# Mutating a minibinder against a sensor of ECF-type sigma factor

The target was a sensor of ECF-type sigma factor from Flavobacteriia.

Target sequence: MKKTITFICFSIFLSISINAQMSREGRKKIKALKVAYLTEQMNLTTAEAEKFWPVYNTYNTTQYSIRNNYKASVKKVEKEYEDLSSVSEEEAKKLVALKLVTDKKLYDSQEKFTKKIESIISYKKILKLQIAEMEFGRKLMRKYKHRDRDSDRKN

Starting binder sequence: DSDFEEVLEKGVEVISQVPNVSKEEAREIVRTIAKNSDVSWSDEDIEIMGDIVMDILQEVKNQ

This is the structural model for those sequences.
């Protein structure tokens, strides 16, 4: 009985640890794909990359935090009302204000980032970064579609 | 922009916690996640994103 309970607890702990590791490694892979794409599009030199990436990583973390706080607040309200279109006038007013505050925080963070990196890379490379961020998802999906879907079709 | 990455990252998080997820099941999980994004995704895009998540997790599992 004690040995059976110990085995069950160990098995549960091992499964939780493996799943957490797989999740972290999977997210690292997605980040690595994006880093490779951005580096290629900006044509960063080694010296530029060494200075750029620490600043970009801090910026990216800040942007993610701001967006997640907004999404969590909206989701909390959505669960309470089951549909955002059903919220009270007072709650709608709060959500509208929250969006405006969130957009200002995102803008201020991006402006601060841009000012930090303008001494590291040219504005042409900053523009390349902005374009690459908008296009990463489509480019990755198109590359994946051609690699896997074409092999399955048997033209 | 960042919505594609968020869908992929959330898909990885959710699917990594479920044993023996099929391609079809992964696509439905990603569809649910994508409904919460700010971007409207086509069915083809959702299928591709689900396939990408499954391939990433399979690659990680094989390491």
């Amino acid at each position: 009985m004690k040995k059976t309970i110990t085995f069950i607890c160990f098995s549960i702990f091992l499964s939780i640890s493996i799943n957490a590791q797989m999740s972290r490694e999977g997210r690292k892979k997605i980040k690595a794909l994006k880093v490779a794409y951005l580096t290629e599009q900006m044509n960063l030199t080694t010296a530029e990359a060494e200075k750029f990436w620490p600043v970009y990583n801090t910026y990216n973390t800040t942007q993610y935090s701001i967006r997640n706080n907004y999404k969590a607040s909206v989701k909390k309200v959505e669960k309470e009302y089951e549909d955002l279109s059903s919220v009270s006038e007072e709650e709608a007013k709060k959500l509208v204000a929250l969006k405006l505050v969130t957009d200002k925080k995102l803008y201020d963070s991006q402006e601060k980032f841009t000012k930090k990196i303008e001494s590291i890379i040219s504005y042409k490379k900053i523009l390349k970064l902005q374009i690459a961020e908008m296009e990463f998802g489509r480019k990755l999906m198109r590359k994946y579609k051609h690699r896997d879907r074409d092999s399955d079709r048997k033209n | 922009d960042s919505d594609f990455e968020e869908v992929l990252e959330k898909g990885v998080e959710v699917i990594s916690q479920v044993p023996n997820v099929s391609k079809e099941e992964a696509r439905e999980i990603v569809r649910t996640i994508a409904k919460n994004s700010d971007v409207s995704w086509s069915d083809e895009d959702i299928e591709i994103m689900g396939d990408i998540v499954m391939d990433i997790l399979q690659e990680v599992k094989n390491q």

All structures and binding changes described here were predicted by computation, not observed in experiments.

## Glu9Tyr + Glu47His

In the starting binder, which served as the first parent, Glu9 in helix 1 lay against target Arg27, while Glu47 in helix 3 had no stable target contact. With Glu9Tyr + Glu47His, predicted affinity rose, and this mutant became the parent. Tyr9 reached target Ile30 as well as Arg27, whereas His47 still found no partner. The ring's broader packing is a plausible cause, although neither mutation was tested alone.

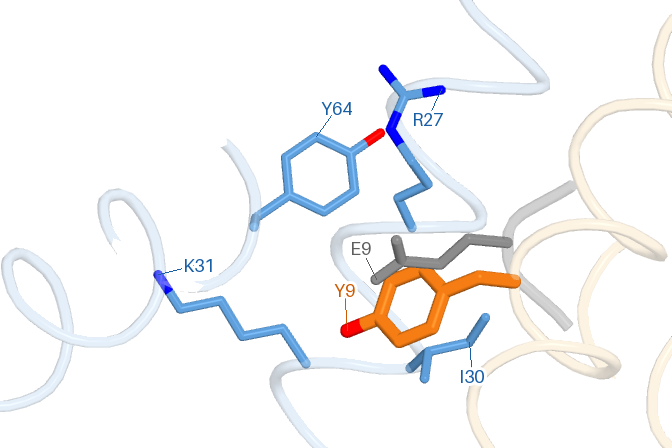
Glu9Tyr near target Arg27 and Ile30, with the old side chain gray, the new one orange and target residues blue. Each close-up shows one of several predicted models, with close polar atoms joined by dashes; only those that persist from model to model count as bonds in the text.

## Phe4Ile + Leu8Lys

In binder helix 1, Phe4 touched target Gly137, Arg138 and Met141, and Leu8 touched target Ile30. Predicted binding by the Phe4Ile + Leu8Lys mutant trailed far behind the parent's. No reliable bound structure emerged, but losing a ring and placing a charge beside a hydrophobic surface could each have been costly.

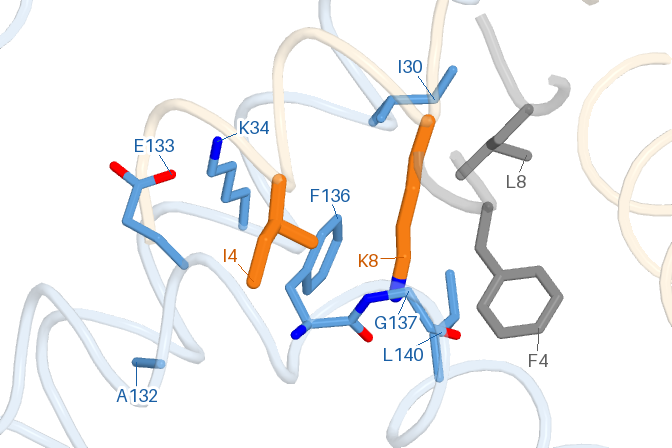
Phe4Ile + Leu8Lys overlaid on the parent's pose, near target Ile30, Phe136, Gly137 and Leu140.

## Glu5Leu

Binder Glu5, in helix 1, lay against target Lys34 and Phe136 and formed a salt bridge with the lysine. The binder bearing Glu5Leu was predicted to engage the target less tightly than the parent did. Leu5 kept only the Phe136 contact, suggesting that hydrophobic packing could not replace the charge pair.

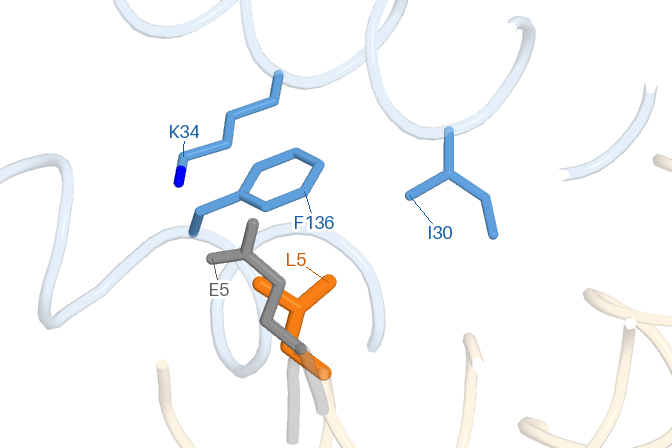
Glu5Leu beside target Ile30, Lys34 and Phe136.

## Glu59Gln

Binder Glu59, late in helix 3, formed a salt bridge with target Lys29. The Glu59Gln mutation was essentially neutral for computed affinity and was not kept. Gln59 made a hydrogen bond to the same lysine, which apparently served about as well.

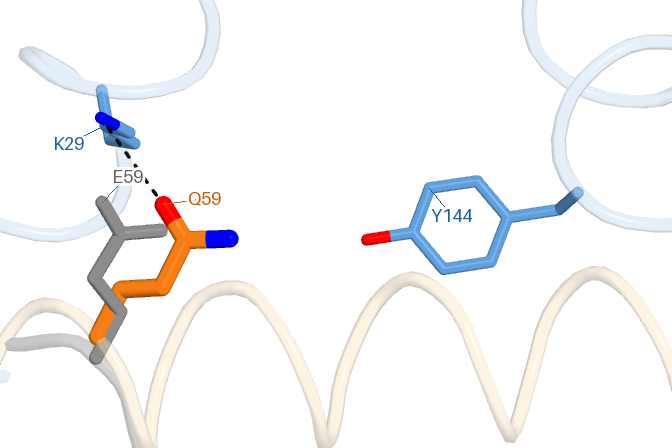
Glu59Gln with target Lys29 and Tyr144.

## Leu8Tyr + Glu13Asp

Binder Leu8 rested on target Ile30, and Glu13, farther along helix 1, only grazed target Ser23. The effect of Leu8Tyr + Glu13Asp was to weaken the modelled interaction. Tyr8 contacted target Gly26 and Ile30 and hydrogen-bonded to the Gly26 backbone, while Asp13 bonded to target Ser23 and Arg27. These gains do not explain the decline. The bulky tyrosine may have disturbed the seating of helix 1, since contacts also shifted at binder Phe4, Glu5 and Val12.

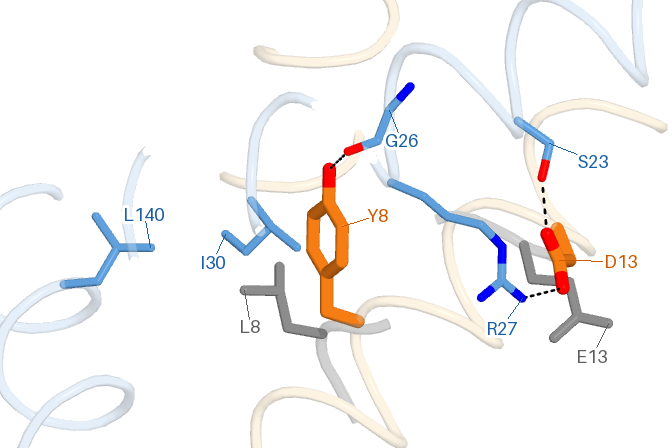
Leu8Tyr + Glu13Asp near target Ser23, Gly26, Arg27 and Ile30.

## Ser2Tyr

Binder Ser2, at the start of helix 1, made no lasting contact with the target. When the binder was modified by Ser2Tyr, its predicted affinity held roughly steady, and the parent was retained. Tyr2 merely brushed target Met134, probably too lightly to matter.

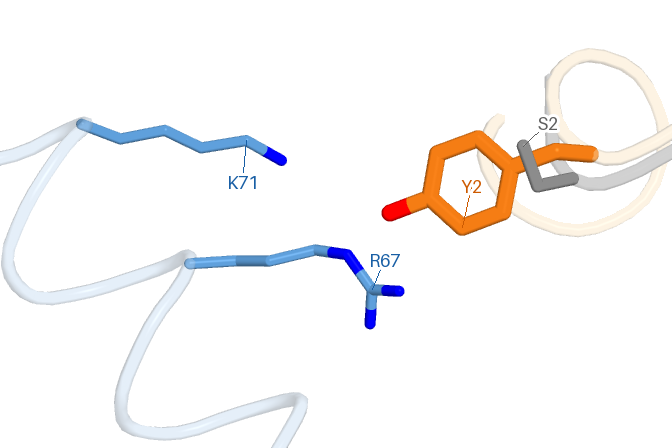
Ser2Tyr with target Arg67 and Lys71.

## Leu8Gln + Asp45Pro

Binder Leu8 contacted target Ile30, and Asp45 in helix 3 contacted target Met141. Computed binding by the Leu8Gln + Asp45Pro mutant fell far short of the parent's. The binder could not be placed with confidence. Glutamine may have been too polar for its site, and proline may have distorted helix 3, but their effects could not be separated.

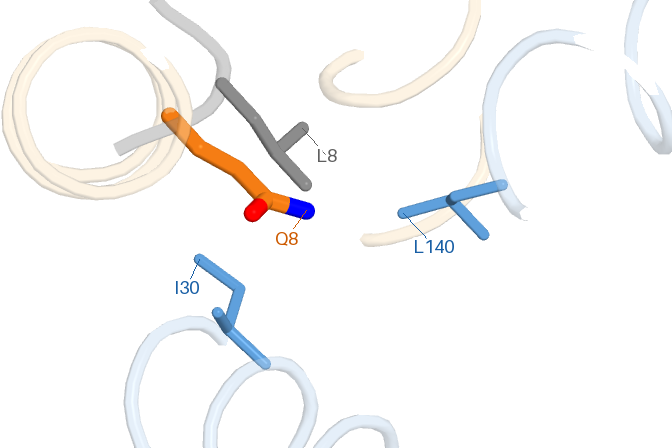
Leu8Gln near target Ile30 and Leu140.

## Asp51Asn

Binder Asp51, in helix 3, sat close to another negative charge, target Asp148. The binder bearing Asp51Asn was expected to engage the target about as tightly as the parent, which stayed in place. Asn51 hydrogen-bonded to Asp148, while binder Trp41 lost contact with target Met141. Relieving the repulsion seemed to offer little by itself.

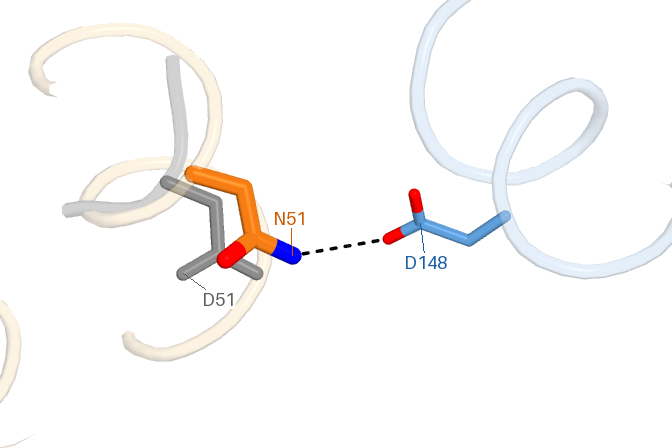
Asp51Asn beside target Asp148.

## Ile52His + Ile56Tyr

In binder helix 3, Ile52 nestled against target Leu140, Met141 and Tyr144, and Ile56 against target Gly26 and Lys29. The Ile52His + Ile56Tyr mutations sharply reduced predicted affinity. There was no trustworthy complex to inspect, but rings bearing polar groups may have fitted poorly where aliphatic side chains had packed.

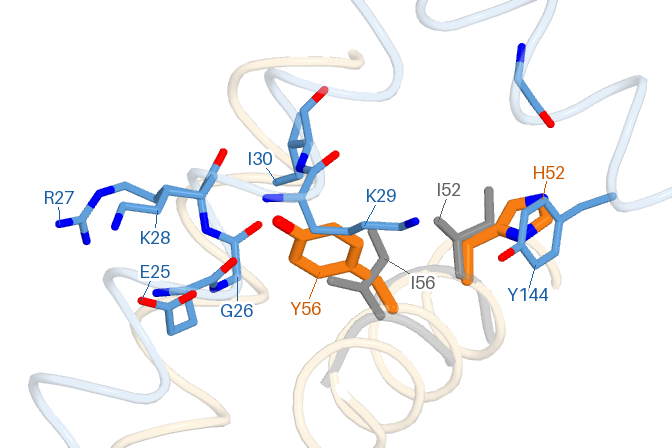
Ile52His + Ile56Tyr overlaid on the parent's pose, near target Gly26, Lys29, Leu140 and Tyr144.

## Ile52Val

Ile52Val removed one carbon from the binder side chain that touched target Leu140, Met141 and Tyr144. Its predicted consequence was a weaker interaction. Val52 no longer reached Met141, and binder Ile56 lost contact with target Gly26. Hydrophobic character alone was apparently insufficient without the length to fill the site.

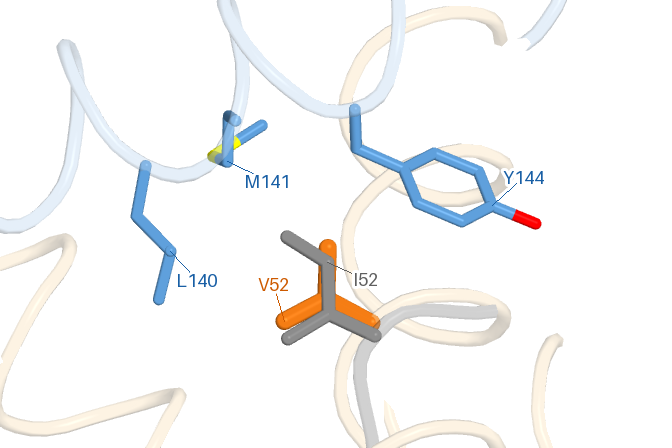
Ile52Val among target Leu140, Met141 and Tyr144.

## Val14Ala

Binder Val14, in helix 1, had no persistent target contact. The side chain was trimmed by Val14Ala, and computed affinity stayed about level. Ala14 was likewise outside the interface, which probably explains the tolerance. The mutation was not carried forward.

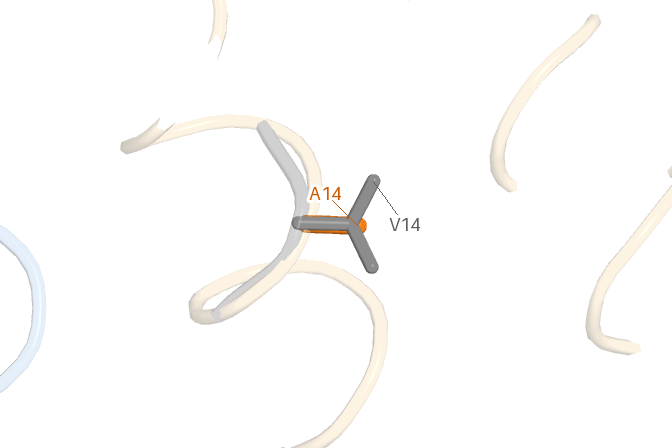
Val14Ala, with no target residue near enough to be drawn.

## Ser16Ile + Leu57Val

Binder Ser16 in helix 1 touched target Met22 and Ser23, and Leu57 in helix 3 also met Met22. Modelled binding by the Ser16Ile + Leu57Val mutant lagged behind the parent's. Ile16 kept only the Met22 contact, and Val57 no longer held on to the target. Either loss could have contributed, and a new salt bridge from binder Asp1 to target Arg67 evidently did not compensate.

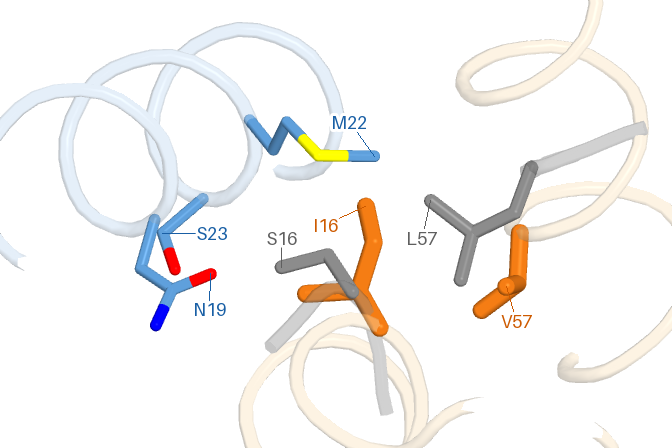
Ser16Ile + Leu57Val near target Asn19, Met22 and Ser23.

## Ile48Leu + Val60Asn

Along binder helix 3, Ile48 lay against target Met141 and Lys145, and Val60 against target Met22 and Glu25. The binder bearing Ile48Leu + Val60Asn was predicted to engage the target far less tightly than the parent did. Its placement was too uncertain to assign contacts. Altered branching at position 48, a polar amide at position 60, or both may have spoiled the packing.

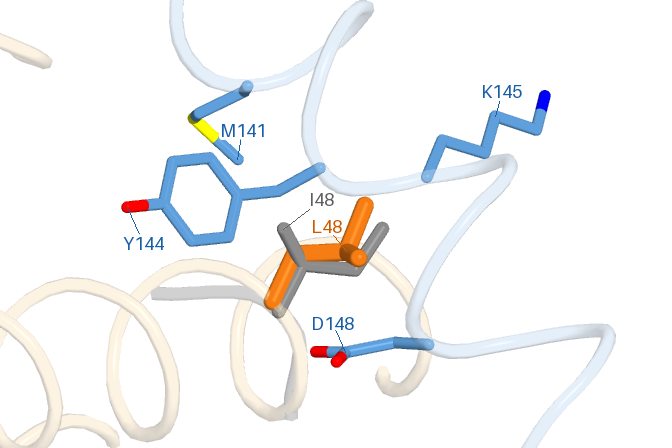
Ile48Leu with target Met141, Tyr144, Lys145 and Asp148.

## Asp51Leu

Asp51Leu put a nonpolar side chain in place of the binder carboxylate near target Asp148. The mutation enhanced predicted affinity, and this mutant became the parent. Leu51 packed against Asp148, binder Phe4 and Ile48 gained contacts with target Leu140 and Tyr144 respectively, and the salt bridge to target Lys145 passed from binder Glu44 to Asp45. Because asparagine had removed the same charge without clear benefit, added packing was the likelier source of the gain.

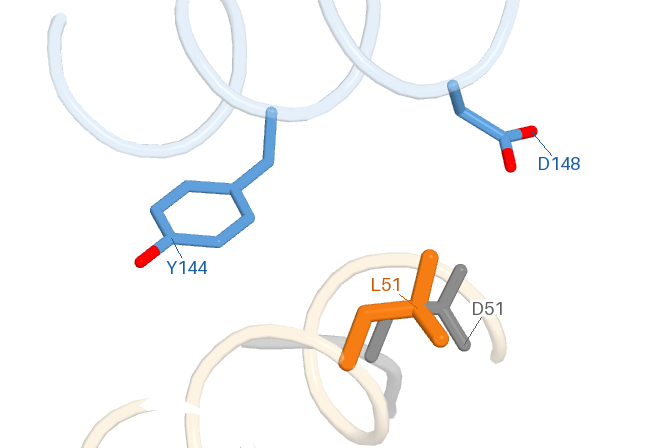
Asp51Leu beside target Tyr144 and Asp148.

## Phe4Glu + Ser16Arg

Binder Phe4 now contacted target Phe136, Gly137, Leu140 and Met141, while Ser16 still touched target Met22 and Ser23. Together, Phe4Glu + Ser16Arg greatly weakened the computed interaction. No dependable binding arrangement was found. A carboxylate would be expected to suit the hydrophobic patch poorly, and arginine may have crowded the serine's site.

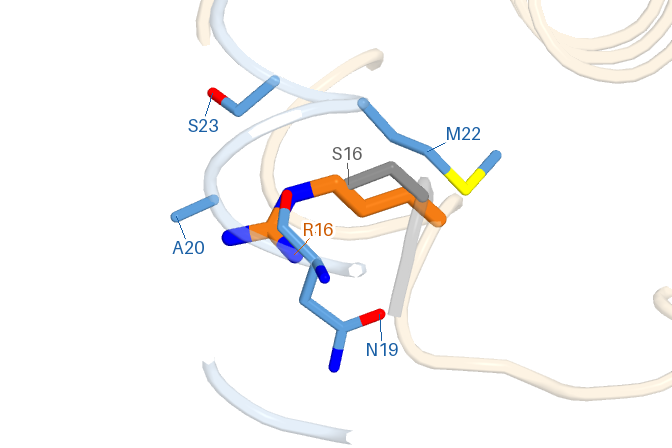
Ser16Arg near target Asn19, Ala20, Met22 and Ser23.

## Ser2Tyr + Glu13Asp

Binder Ser2 still lacked a stable partner, and Glu13 only skimmed target Ser23. On modification by Ser2Tyr + Glu13Asp, predicted affinity rose, and both mutations were carried forward. Tyr2 lay against target Arg67, while Asp13 formed a hydrogen bond with Ser23 and a salt bridge with target Arg27.

The shorter acid seemed better placed, but it cannot take sole credit, because Tyr2 had been neutral in a different parent and now made a different contact. The result also pointed to Leu8Tyr as the likely liability in the earlier pairing with Glu13Asp.

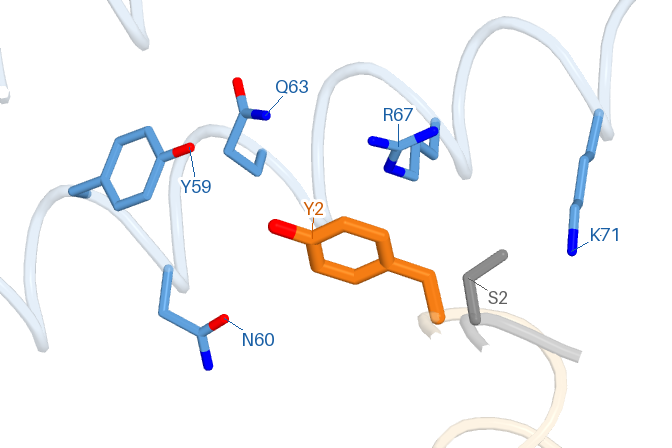
Ser2Tyr near target Gln63, Arg67 and Lys71.

## Asp55Leu

Binder Asp55, in helix 3, packed against and hydrogen-bonded to target Tyr144, and formed a salt bridge with target Arg147. Predicted binding by the Asp55Leu mutant was far below the parent's. Leu55 still touched Tyr144 but lost both polar interactions, the probable cause. The same exchange had helped one turn away at position 51, where the aspartate faced a like charge instead of an opposite one.

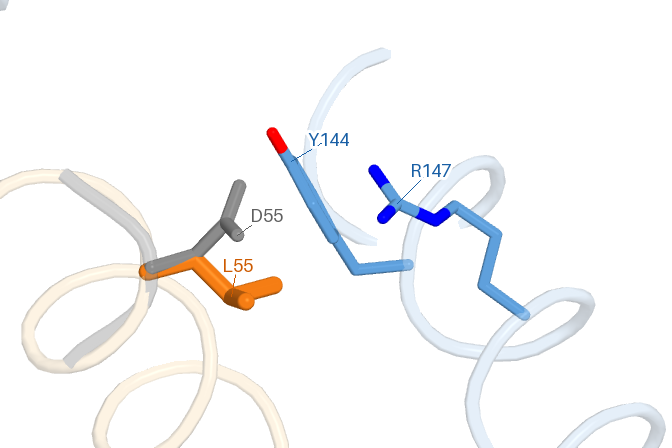
Asp55Leu beside target Tyr144 and Arg147.

## Glu5Asp + Leu8Phe

Binder Glu5 both lay along target Lys34 and paired with its charge, while Leu8 touched target Ile30. The binder bearing Glu5Asp + Leu8Phe was modelled as engaging the target much less tightly than the parent did. Asp5 kept the salt bridge but lost the packing, and Phe8 reached target Leu140 in addition to Ile30. These contacts hardly account for so large a drop, although a shortened acid or an oversized ring could have strained the fit.

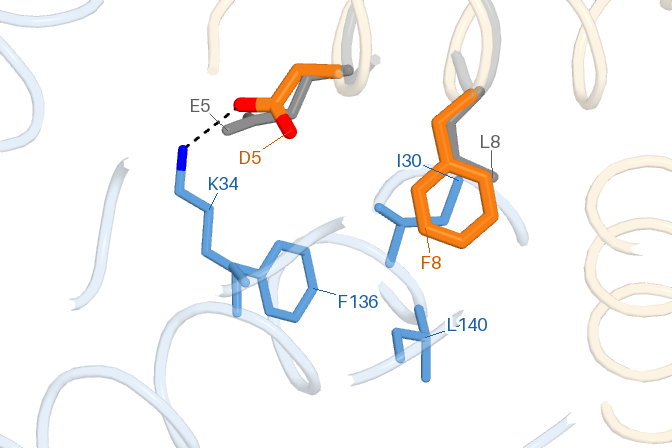
Glu5Asp + Leu8Phe with target Ile30, Lys34, Phe136 and Leu140.

## Glu5Trp + Val60Ile

Binder Glu5 was paired with target Lys34, and Val60 rested on target Met22 and Glu25. The Glu5Trp + Val60Ile mutations greatly reduced predicted affinity. Trp5 touched target Ile30, Lys34 and Phe136 but could form no salt bridge, while Ile60 kept the valine's partners. Binder Ser16, Asp45 and Ile56 also lost contacts. The missing charge pair, as with Glu5Leu, and extra bulk at either site were plausible causes.

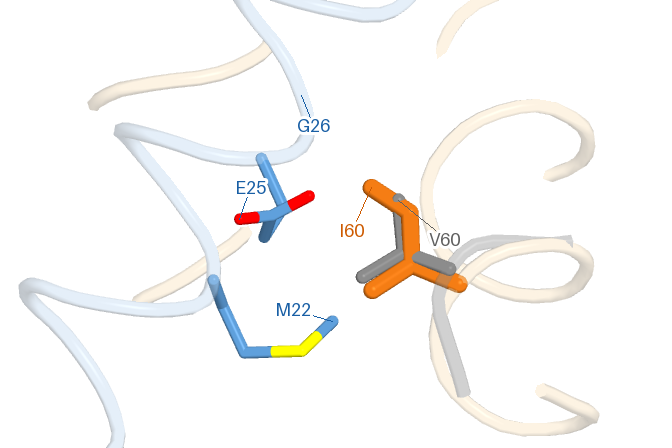
Val60Ile near target Met22, Glu25 and Gly26.

## Ser2Tyr + Glu9Tyr + Glu13Asp + Glu47His + Asp51Leu

The best design carried these five mutations. It was predicted to bind far better than the starting binder, and its interface was modelled with confidence.

Final binder sequence: DYDFEEVLYKGVDVISQVPNVSKEEAREIVRTIAKNSDVSWSDEDIHIMGLIVMDILQEVKNQ

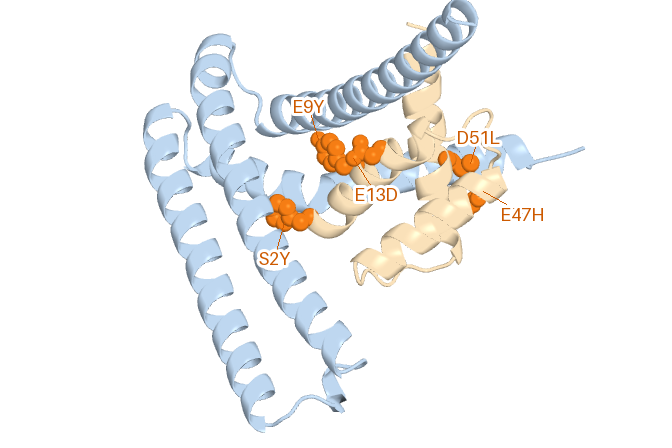
The whole final complex, with the target pale blue, the binder pale orange and side chains that differ from the start as orange spheres.

## What this target wants from a binder

The predictions favored closely fitted hydrophobic side chains on binder helices 1 and 3. Phe4, Ile48 and Ile52 covered the target surface around Leu140, Met141 and Tyr144. Binder Leu8, Tyr9, Val12 and Ile56 covered the target stretch from Gly26 to Ile30, and binder Leu57 and Val60 joined the small Ser16 at target Met22. At binder position 51, leucine was preferred to aspartate, whereas asparagine offered no clear gain.

Around this core, the predictions favored acids facing the target's basic residues: binder Glu5 with Lys34, Asp55 with Arg147 and, probably, Asp13 with Arg27. Binder position 59 accepted a neutral hydrogen-bonding side chain, and Tyr2 against target Arg67 was part of a favorable pair of mutations.

The predictions argued against replacing binder Glu5 or Asp55 with hydrophobic residues and against shortening Ile52. Every mutant that altered binder Phe4, Leu8, Ser16 or Val60 also fared worse, though always with a second mutation present. On this evidence, charged, more polar or bulkier replacements in the hydrophobic core are best avoided, even when they add modelled contacts.